# Designing a minibinder around an arginine on a loop

An arginine, with its long reach and positive charge, sits on a loop of our target, the DNA binding domain-containing methylated-DNA-[protein]-cysteine S-methyltransferase of Arenivirga flava. We start with an 89-residue minibinder whose second and third helices face this site. Every structure and binding effect here is computed, and however believable, none has been measured.

Target: MPARASARPAPSPDAGPFEEPQPDDAEDFAGRVHELVVEIPPGRTMTYGEIAAALGSRASRMVGQVMSHSGGTLPWWRVVRSGGHPPLGHEEAALPHYEAEGTPVVPAGTIAGYRVDVARARWTPEG

Starting binder: SEDEKYEKIAKELAKEDTPEGDKAKELLDSIDENADFIGFKSKKAKKLLKKGVKSKESKKELAKILKDIAKAILEYNYFKKELKKFLNQ

The two are predicted to dock like this:
Amino acid sequence: MPARASARPAPSPDAGPFEEPQPDDAEDFAGRVHELVVEIPPGRTMTYGEIAAALGSRASRMVGQVMSHSGGTLPWWRVVRSGGHPPLGHEEAALPHYEAEGTPVVPAGTIAGYRVDVARARWTPEG
Amino acid sequence: SEDEKYEKIAKELAKEDTPEGDKAKELLDSIDENADFIGFKSKKAKKLLKKGVKSKESKKELAKILKDIAKAILEYNYFKKELKKFLNQ
Repeated sequence: MPARASARPAPSPDAGPFEEPQPDDAEDFAGRVHELVVEIPPGRTMTYGEIAAALGSRASRMVGQVMSHSGGTLPWWRVVRSGGHPPLGHEEAALPHYEAEGTPVVPAGTIAGYRVDVARARWTPEG
Repeated sequence: SEDEKYEKIAKELAKEDTPEGDKAKELLDSIDENADFIGFKSKKAKKLLKKGVKSKESKKELAKILKDIAKAILEYNYFKKELKKFLNQ
């Protein structure tokens, strides 16, 4: 169940990755993602999975869909893939943000050549 | 398959509250994230193709989607290789 809520239907248990939610579920979920992401402090990060879990969801894929749709309206570089890898397709654009905010980065063997050091950068809403 | 064998081993290891379990979970999540991205972008490309790709803007959109898919496939294979390497240590 997402956060304590009215008796609206649960998402289909067989929904595949990146499947679009129902229209009212999609708007509510996207809004909740937006609210959480804007609270991530400079120099800190959350993974897609961590955001999903904080919202009571196992659907980290839906978080990725929301972030892809929002473009540059959020501090999108503060949301990272598992292992701290920058958002796919935006690795060059993210790096100046990490540098400006003092986000700890380390070398990585991926095409980007770097990842966020999640152990040092991880943030949760409770502290 | 060999990939399925390693993923089964990694899933059991990921249940442990140890640095090794944490790393296995991280690599499994990375593999799944790339697979999900490839699937999502492939569906988006299919929808765009059904609408027709005639304008300059839609051609640029398709090209970007295909480039992102290609990168995600390369990283998917990279993380699978990293998982095998990790489990064989």

Each mutant is compared with the baseline, the best design so far. Edited residues always belong to the binder, and the partners they touch to the target.

## Glu26 to Lys, Asp36 to His, Lys43 to Gln

Glu26 hydrogen-bonds through its backbone to target Ser82, Asp36 forms a salt bridge with Arg61, and Lys43 has no steady partner. What does replacing these charges do?

Prediction: A much weaker binder is expected. His36 hydrogen-bonds to Arg61, but the salt bridge and position 26's backbone bond disappear. Either loss could contribute.

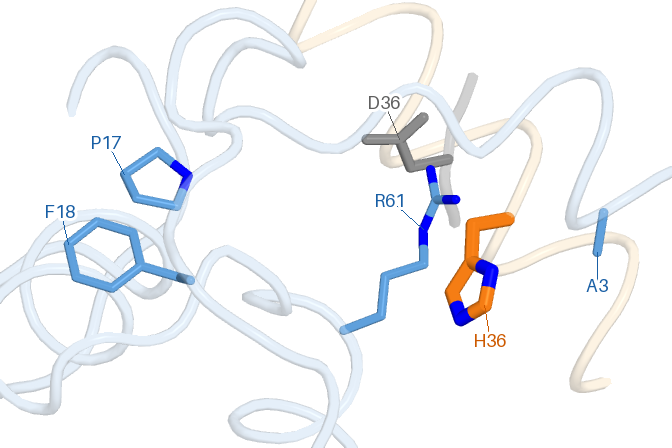
Asp36 to His near target Pro17 and Arg61, with the old side chain gray, the new orange and target residues blue. Here and below, any dashes link polar atoms that lie close in one sampled model; a bond that most other predictions lack is treated as absent in the text.

## Phe40 to Ile, Lys41 to Glu, Phe79 to Ala

Phe40 rests on target Phe18, Phe79 lies against His85 and Thr110, and Lys41 lacks a lasting contact. How much do the rings matter?

Prediction: This mutant is expected to bind far more weakly. It has no reliable pose, perhaps because smaller side chains leave both patches uncovered.

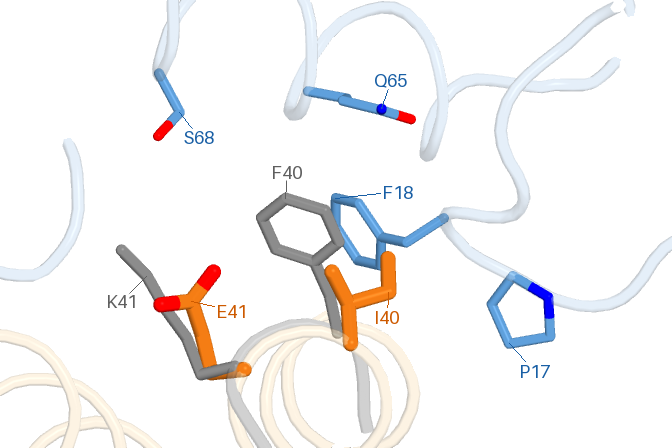
Phe40 to Ile and Lys41 to Glu, overlaid on the baseline pose near target Phe18 and Gln65.

## Asn34 to Asp, Phe40 to Ile, Phe79 to Glu

Asn34 grazes target Arg81 and Leu88, while the phenylalanines cover Phe18 and His85. What happens with added acids?

Prediction: Expect a much weaker binder, with no dependable placement. Removing both rings is again a plausible cause.

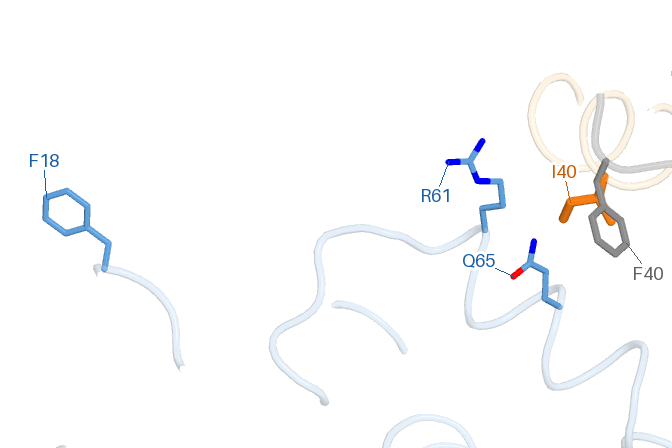
Phe40 to Ile near target Phe18 and Arg61.

## Asp29 to Asn, Lys47 to Asp, Glu75 to Lys

Asp29 brushes target Ser82, and Lys47 has no steady partner. Glu75 pairs with Arg81 but also sits near Glu91. Which charge suits that spot?

Prediction: Binding is expected to be far weaker, and the pose is uncertain. Repulsion between Lys75 and Arg81 may outweigh any attraction to Glu91.

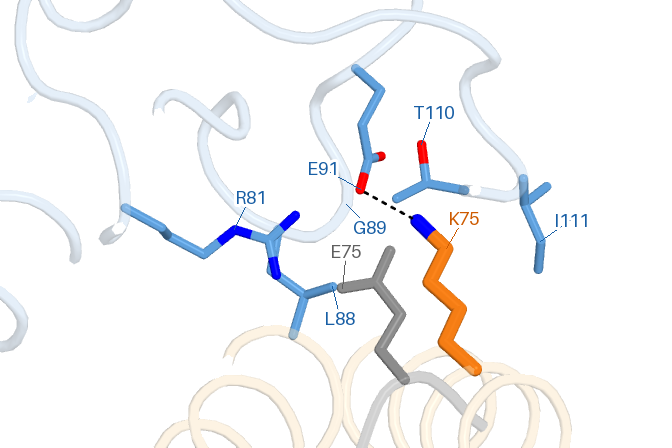
Glu75 to Lys near target Arg81 and Glu91.

## Asn34 to Trp, Phe37 to Leu, Phe40 to Thr

Asn34 skims target Arg81, Phe37 leans on Leu88, and Phe40 meets Phe18. Can the bulk be redistributed?

Prediction: The result is expected to be a much weaker binder. Trp34 covers Arg81 and Leu88, but Thr40 loses Phe18. The binder shifts and Glu75's salt bridge breaks, possibly because tryptophan crowds the arginine.

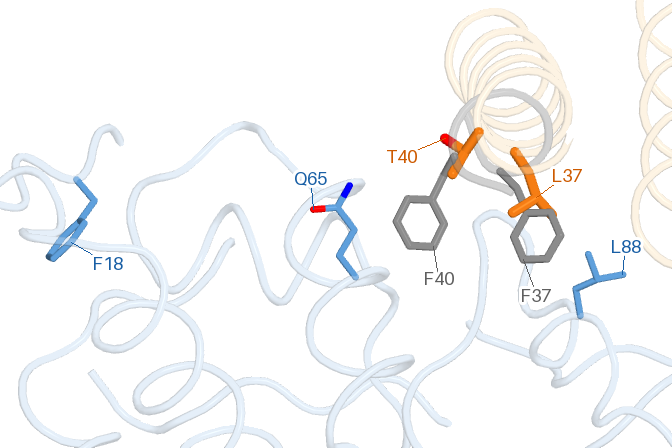
Phe37 to Leu and Phe40 to Thr near target Phe18 and Leu88.

## Asp29 to Glu, Phe37 to Tyr, Phe79 to His

Asp29 hardly reaches target Ser82, Phe37 contacts Leu88, and Phe79 spans His85 and Thr110. How do close chemical relatives fare?

Prediction: They are expected to make a weaker binder. Glu29 hydrogen-bonds to Ser82 and Tyr37 keeps Leu88, but the smaller His79 loses Thr110, a possible cost.

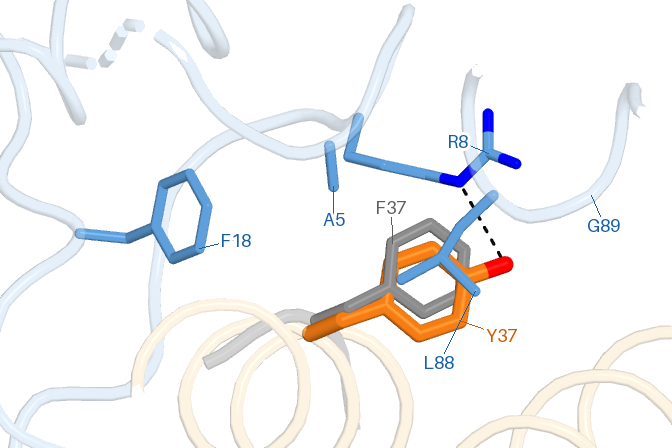
Phe37 to Tyr near target Leu88 and Gly89.

## Asp36 to Tyr, Glu75 to Ala, Tyr78 to Lys

Asp36 and Glu75 pair with target Arg61 and Arg81, while Tyr78 lies over Gly109 and Thr110. Are these roles replaceable?

Prediction: Far weaker binding is expected, with no convincing pose. Losing both acids and a flat packing surface probably removes too much support.

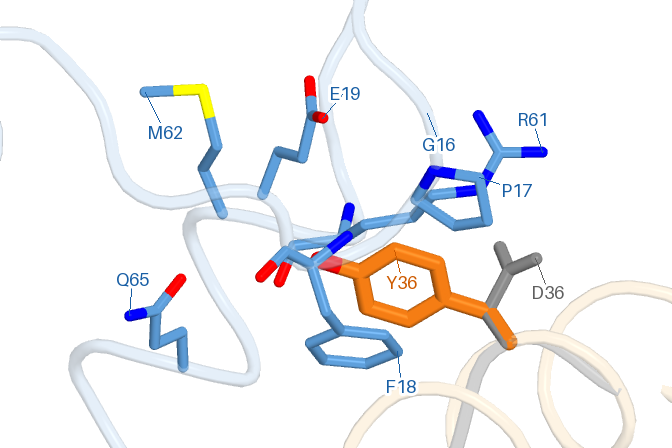
Asp36 to Tyr, overlaid on the baseline pose near target Pro17 and Arg61.

## Glu26 to Ser, Phe37 to Trp, Asp68 to Leu

Glu26 meets target Ser82 and Gly83, Phe37 touches Leu88, and Asp68 grazes Gly89. What does resizing them do?

Prediction: This is expected to be a weaker binder. Trp37 and Leu68 find no new partners, while Ser26 nearly lets go, perhaps being too short.

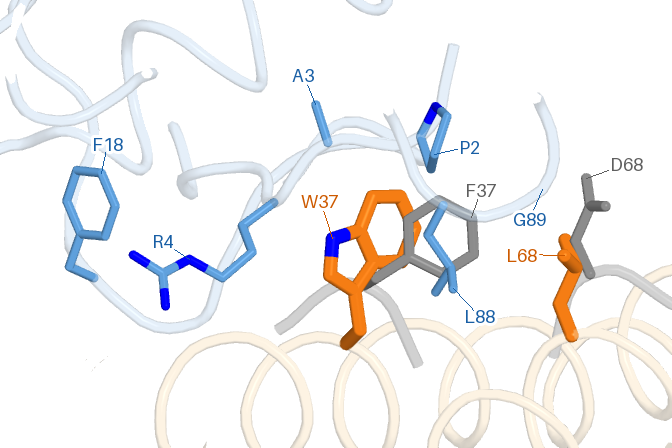
Phe37 to Trp and Asp68 to Leu near target Leu88 and Gly89.

## Glu26 to Lys, Asn34 to Asp, Phe40 to Met

Glu26 bonds to target Ser82, Asn34 borders Arg81, and Phe40 sits on Phe18. What if the acid moves along the helix?

Prediction: The expectation is weaker binding. Asp34 gains a salt bridge to Arg81, apparently too little to offset the lost backbone bond at 26 and packing at 40.

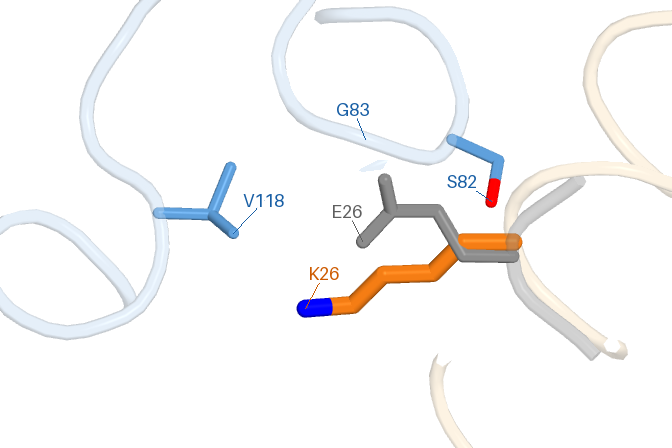
Glu26 to Lys near target Ser82 and Gly83.

## Asp29 to Leu, Phe40 to Leu, Phe79 to Leu

Asp29 skims target Ser82, and the rings cover Phe18, His85 and Thr110. Can leucine serve in each place?

Prediction: The mutant is expected to be a far weaker binder, lacking a trustworthy pose. Hydrophobicity alone may not replace a broad aromatic face.

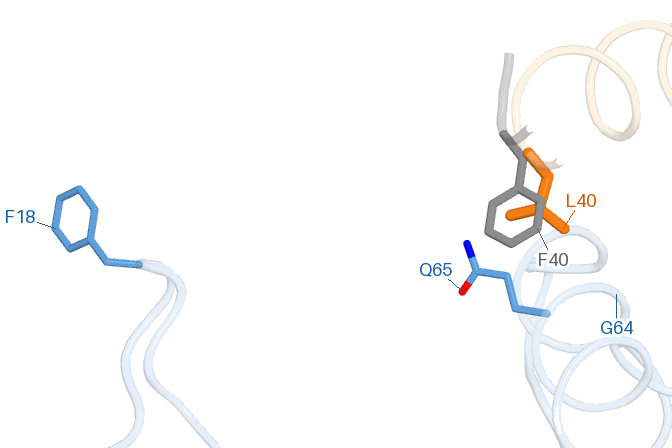
Phe40 to Leu near target Phe18 and Gln65.

## Glu26 to Leu, Asp68 to Glu, Lys71 to Pro

Glu26 holds target Ser82, while Asp68 and Lys71 just reach Gly89 and Leu88. How does the interface respond?

Prediction: Much weaker binding is expected. Leu26 loses the Ser82 bond, Glu68 finds no steady partner, and proline, lacking a backbone NH, may distort the third helix.

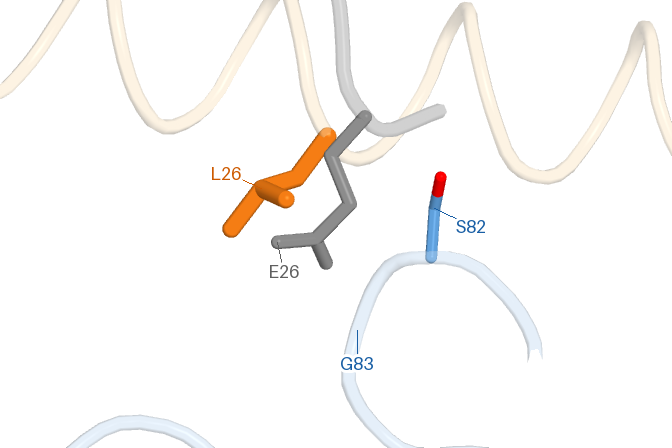
Glu26 to Leu near target Ser82 and Gly83.

## Asp68 to Phe, Lys71 to Arg, Lys85 to Ile

Asp68 and Lys71 lightly touch target Gly89 and Leu88, and binder Lys85 has no steady contact. What do these replacements bring?

Prediction: This mutant is expected to be a stronger binder and becomes the baseline, carrying all three edits forward. Phe68 settles against Gly89, where glycine leaves backbone exposed, and Arg71 forms a salt bridge with Glu91. Either may help, while Ile85 stays unengaged.

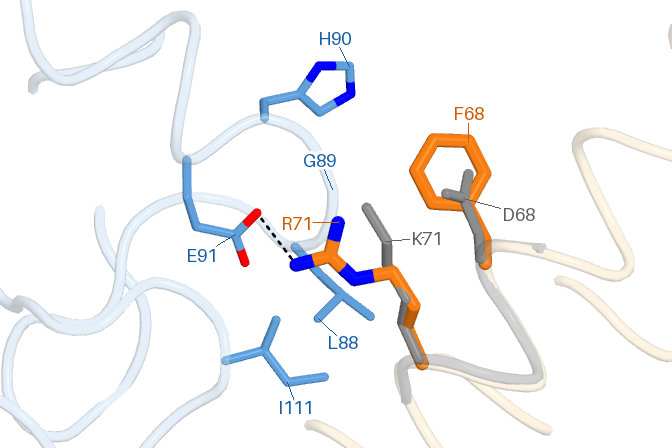
Lys71 to Arg and Asp68 to Phe near target Gly89 and Glu91.

## Arg71 to Leu, Glu75 to Asp, Phe79 to Ser

Arg71 pairs with target Glu91, Glu75 with Arg81, and Phe79 covers His85 and Thr110. Will shorter side chains do?

Prediction: A weaker binder is expected. Asp75 keeps Arg81, but Leu71 trades its salt bridge for packing on Leu88 and Ser79 loses contact. Those two look the likelier causes.

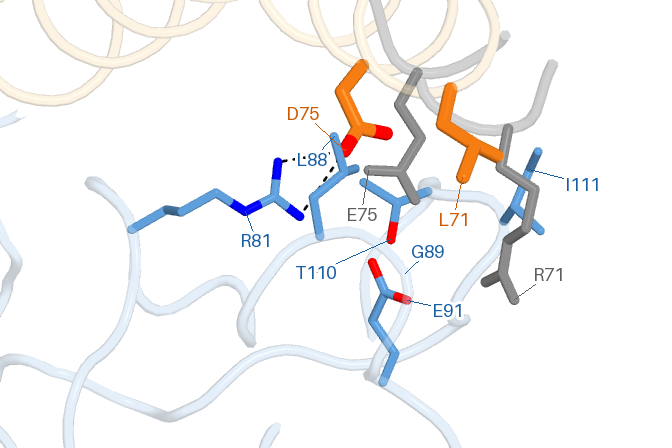
Glu75 to Asp and Arg71 to Leu near target Arg81, Leu88 and Glu91.

## Glu33 to Ser, Phe37 to Met, Phe79 to Lys

Glu33 lies against target Arg81 and bonds to Ser82's backbone. The rings meet Leu88, His85 and Thr110. How do small or flexible substitutes compare?

Prediction: Binding is expected to weaken sharply, and no pose is reliable. Stripping packing from both helices may be responsible.

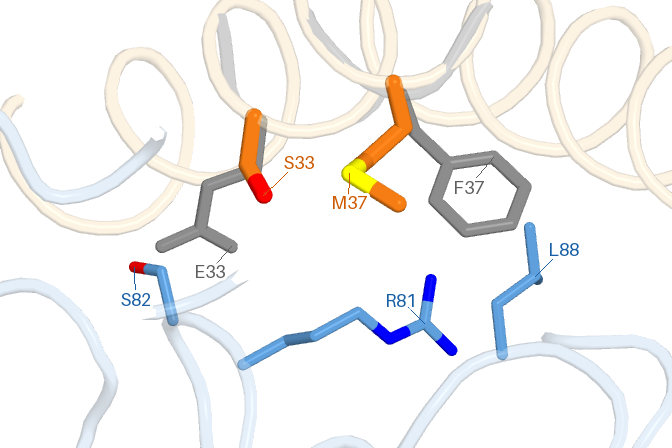
Glu33 to Ser and Phe37 to Met, overlaid on the baseline pose near target Arg81, Ser82 and Leu88.

## Ser30 to Leu, Phe37 to Tyr, Ala72 to Tyr

Ser30 hydrogen-bonds to target Ser82's backbone, Phe37 rests on Leu88, and Ala72 scarcely reaches it. Is there room for more bulk?

Prediction: Expect a stronger binder, and all three edits join the baseline. Leu30 nestles against Arg81, Ser82 and His85, its backbone bonding to Arg81. Tyr72 covers Leu88 and hydrogen-bonds to Glu91 and Gly89's backbone. Both plausibly fill unused space, while Tyr37 keeps Leu88. In the shifted pose, binder Glu33 pairs with Arg81.

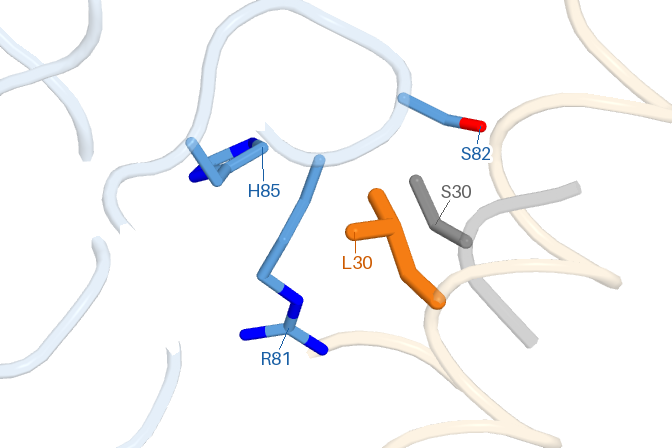
Ser30 to Leu near target Arg81, Ser82 and His85.

## Asn34 to Ile, Lys41 to Gln, Glu75 to Asp

Asn34 now hydrogen-bonds to target Arg81, Glu75 pairs with it, and Lys41 has no steady partner. How sensitive is this arrangement?

Prediction: An equally strong binder is expected, roughly, so the baseline stays. Both bonds to Arg81 vanish, but Asp75 hydrogen-bonds to Ile111's backbone, which may compensate.

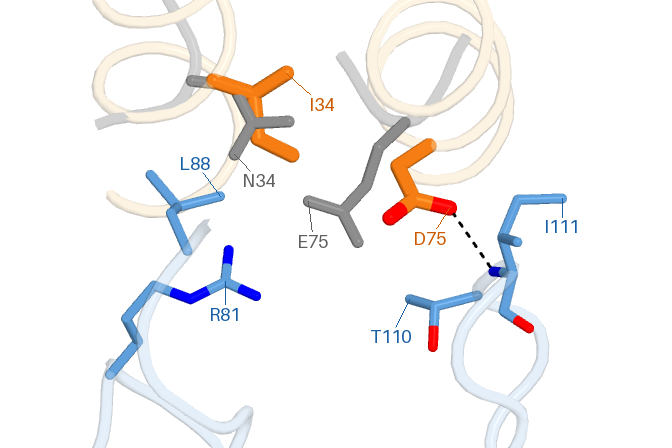
Glu75 to Asp and Asn34 to Ile near target Arg81 and Ile111.

## Tyr37 to Phe, Leu74 to Lys, Glu75 to Asp

Tyr37 contacts target Leu88, Leu74 touches Ile111, and Glu75 pairs with Arg81. What do these swaps change?

Prediction: Expected binding is about the same, and the baseline stands. Phe37 and Lys74 keep their partners, suggesting the tyrosine hydroxyl adds little. Asp75 again exchanges Arg81 for Ile111's backbone, and binder Asp36 loses its salt bridge.

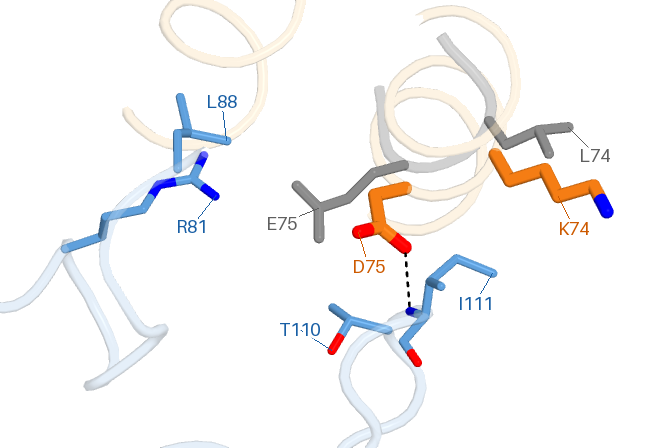
Glu75 to Asp and Leu74 to Lys near target Arg81 and Ile111.

## What this target wants

The best design carries Leu30, Tyr37, Phe68, Arg71, Tyr72 and Ile85. It is expected to be a much stronger binder than the start, with a confidently modelled interface.

Final binder: SEDEKYEKIAKELAKEDTPEGDKAKELLDLIDENADYIGFKSKKAKKLLKKGVKSKESKKELAKILKFIARYILEYNYFKKELKIFLNQ

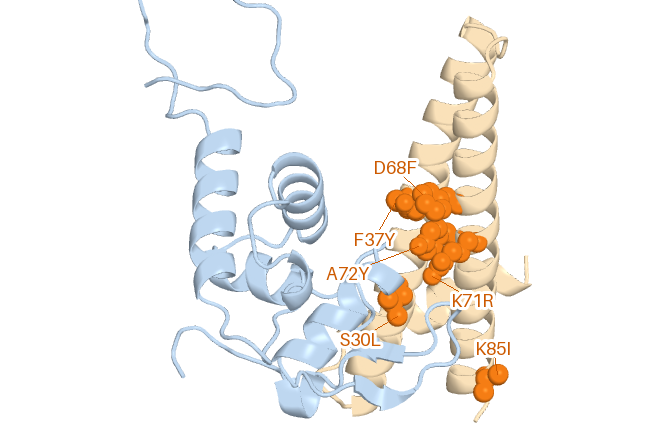
The final complex, target pale blue and binder pale orange, with changed side chains as orange spheres.

Because edits came in groups, individual roles remain inferences. The predictions favor complementary charges: binder Glu33 and Glu75 by target Arg81, Asp36 by Arg61, and Arg71 by Glu91 and Glu92. Asp also appears tolerable at 75.

They favor broad packing against the target's loops too: Leu30 by Arg81 and His85, Phe or Tyr at 37 on Leu88, Tyr72 across Leu88 to Glu91, Tyr78 over Gly109, and Phe79 on His85 and Thr110.

Every mutant replacing binder Glu26, Phe40 or Phe79 is predicted to bind more weakly, though Phe40 has no steady contact in the final model. The predictions favor keeping those residues, and avoiding lysine at 75 or proline within the third helix.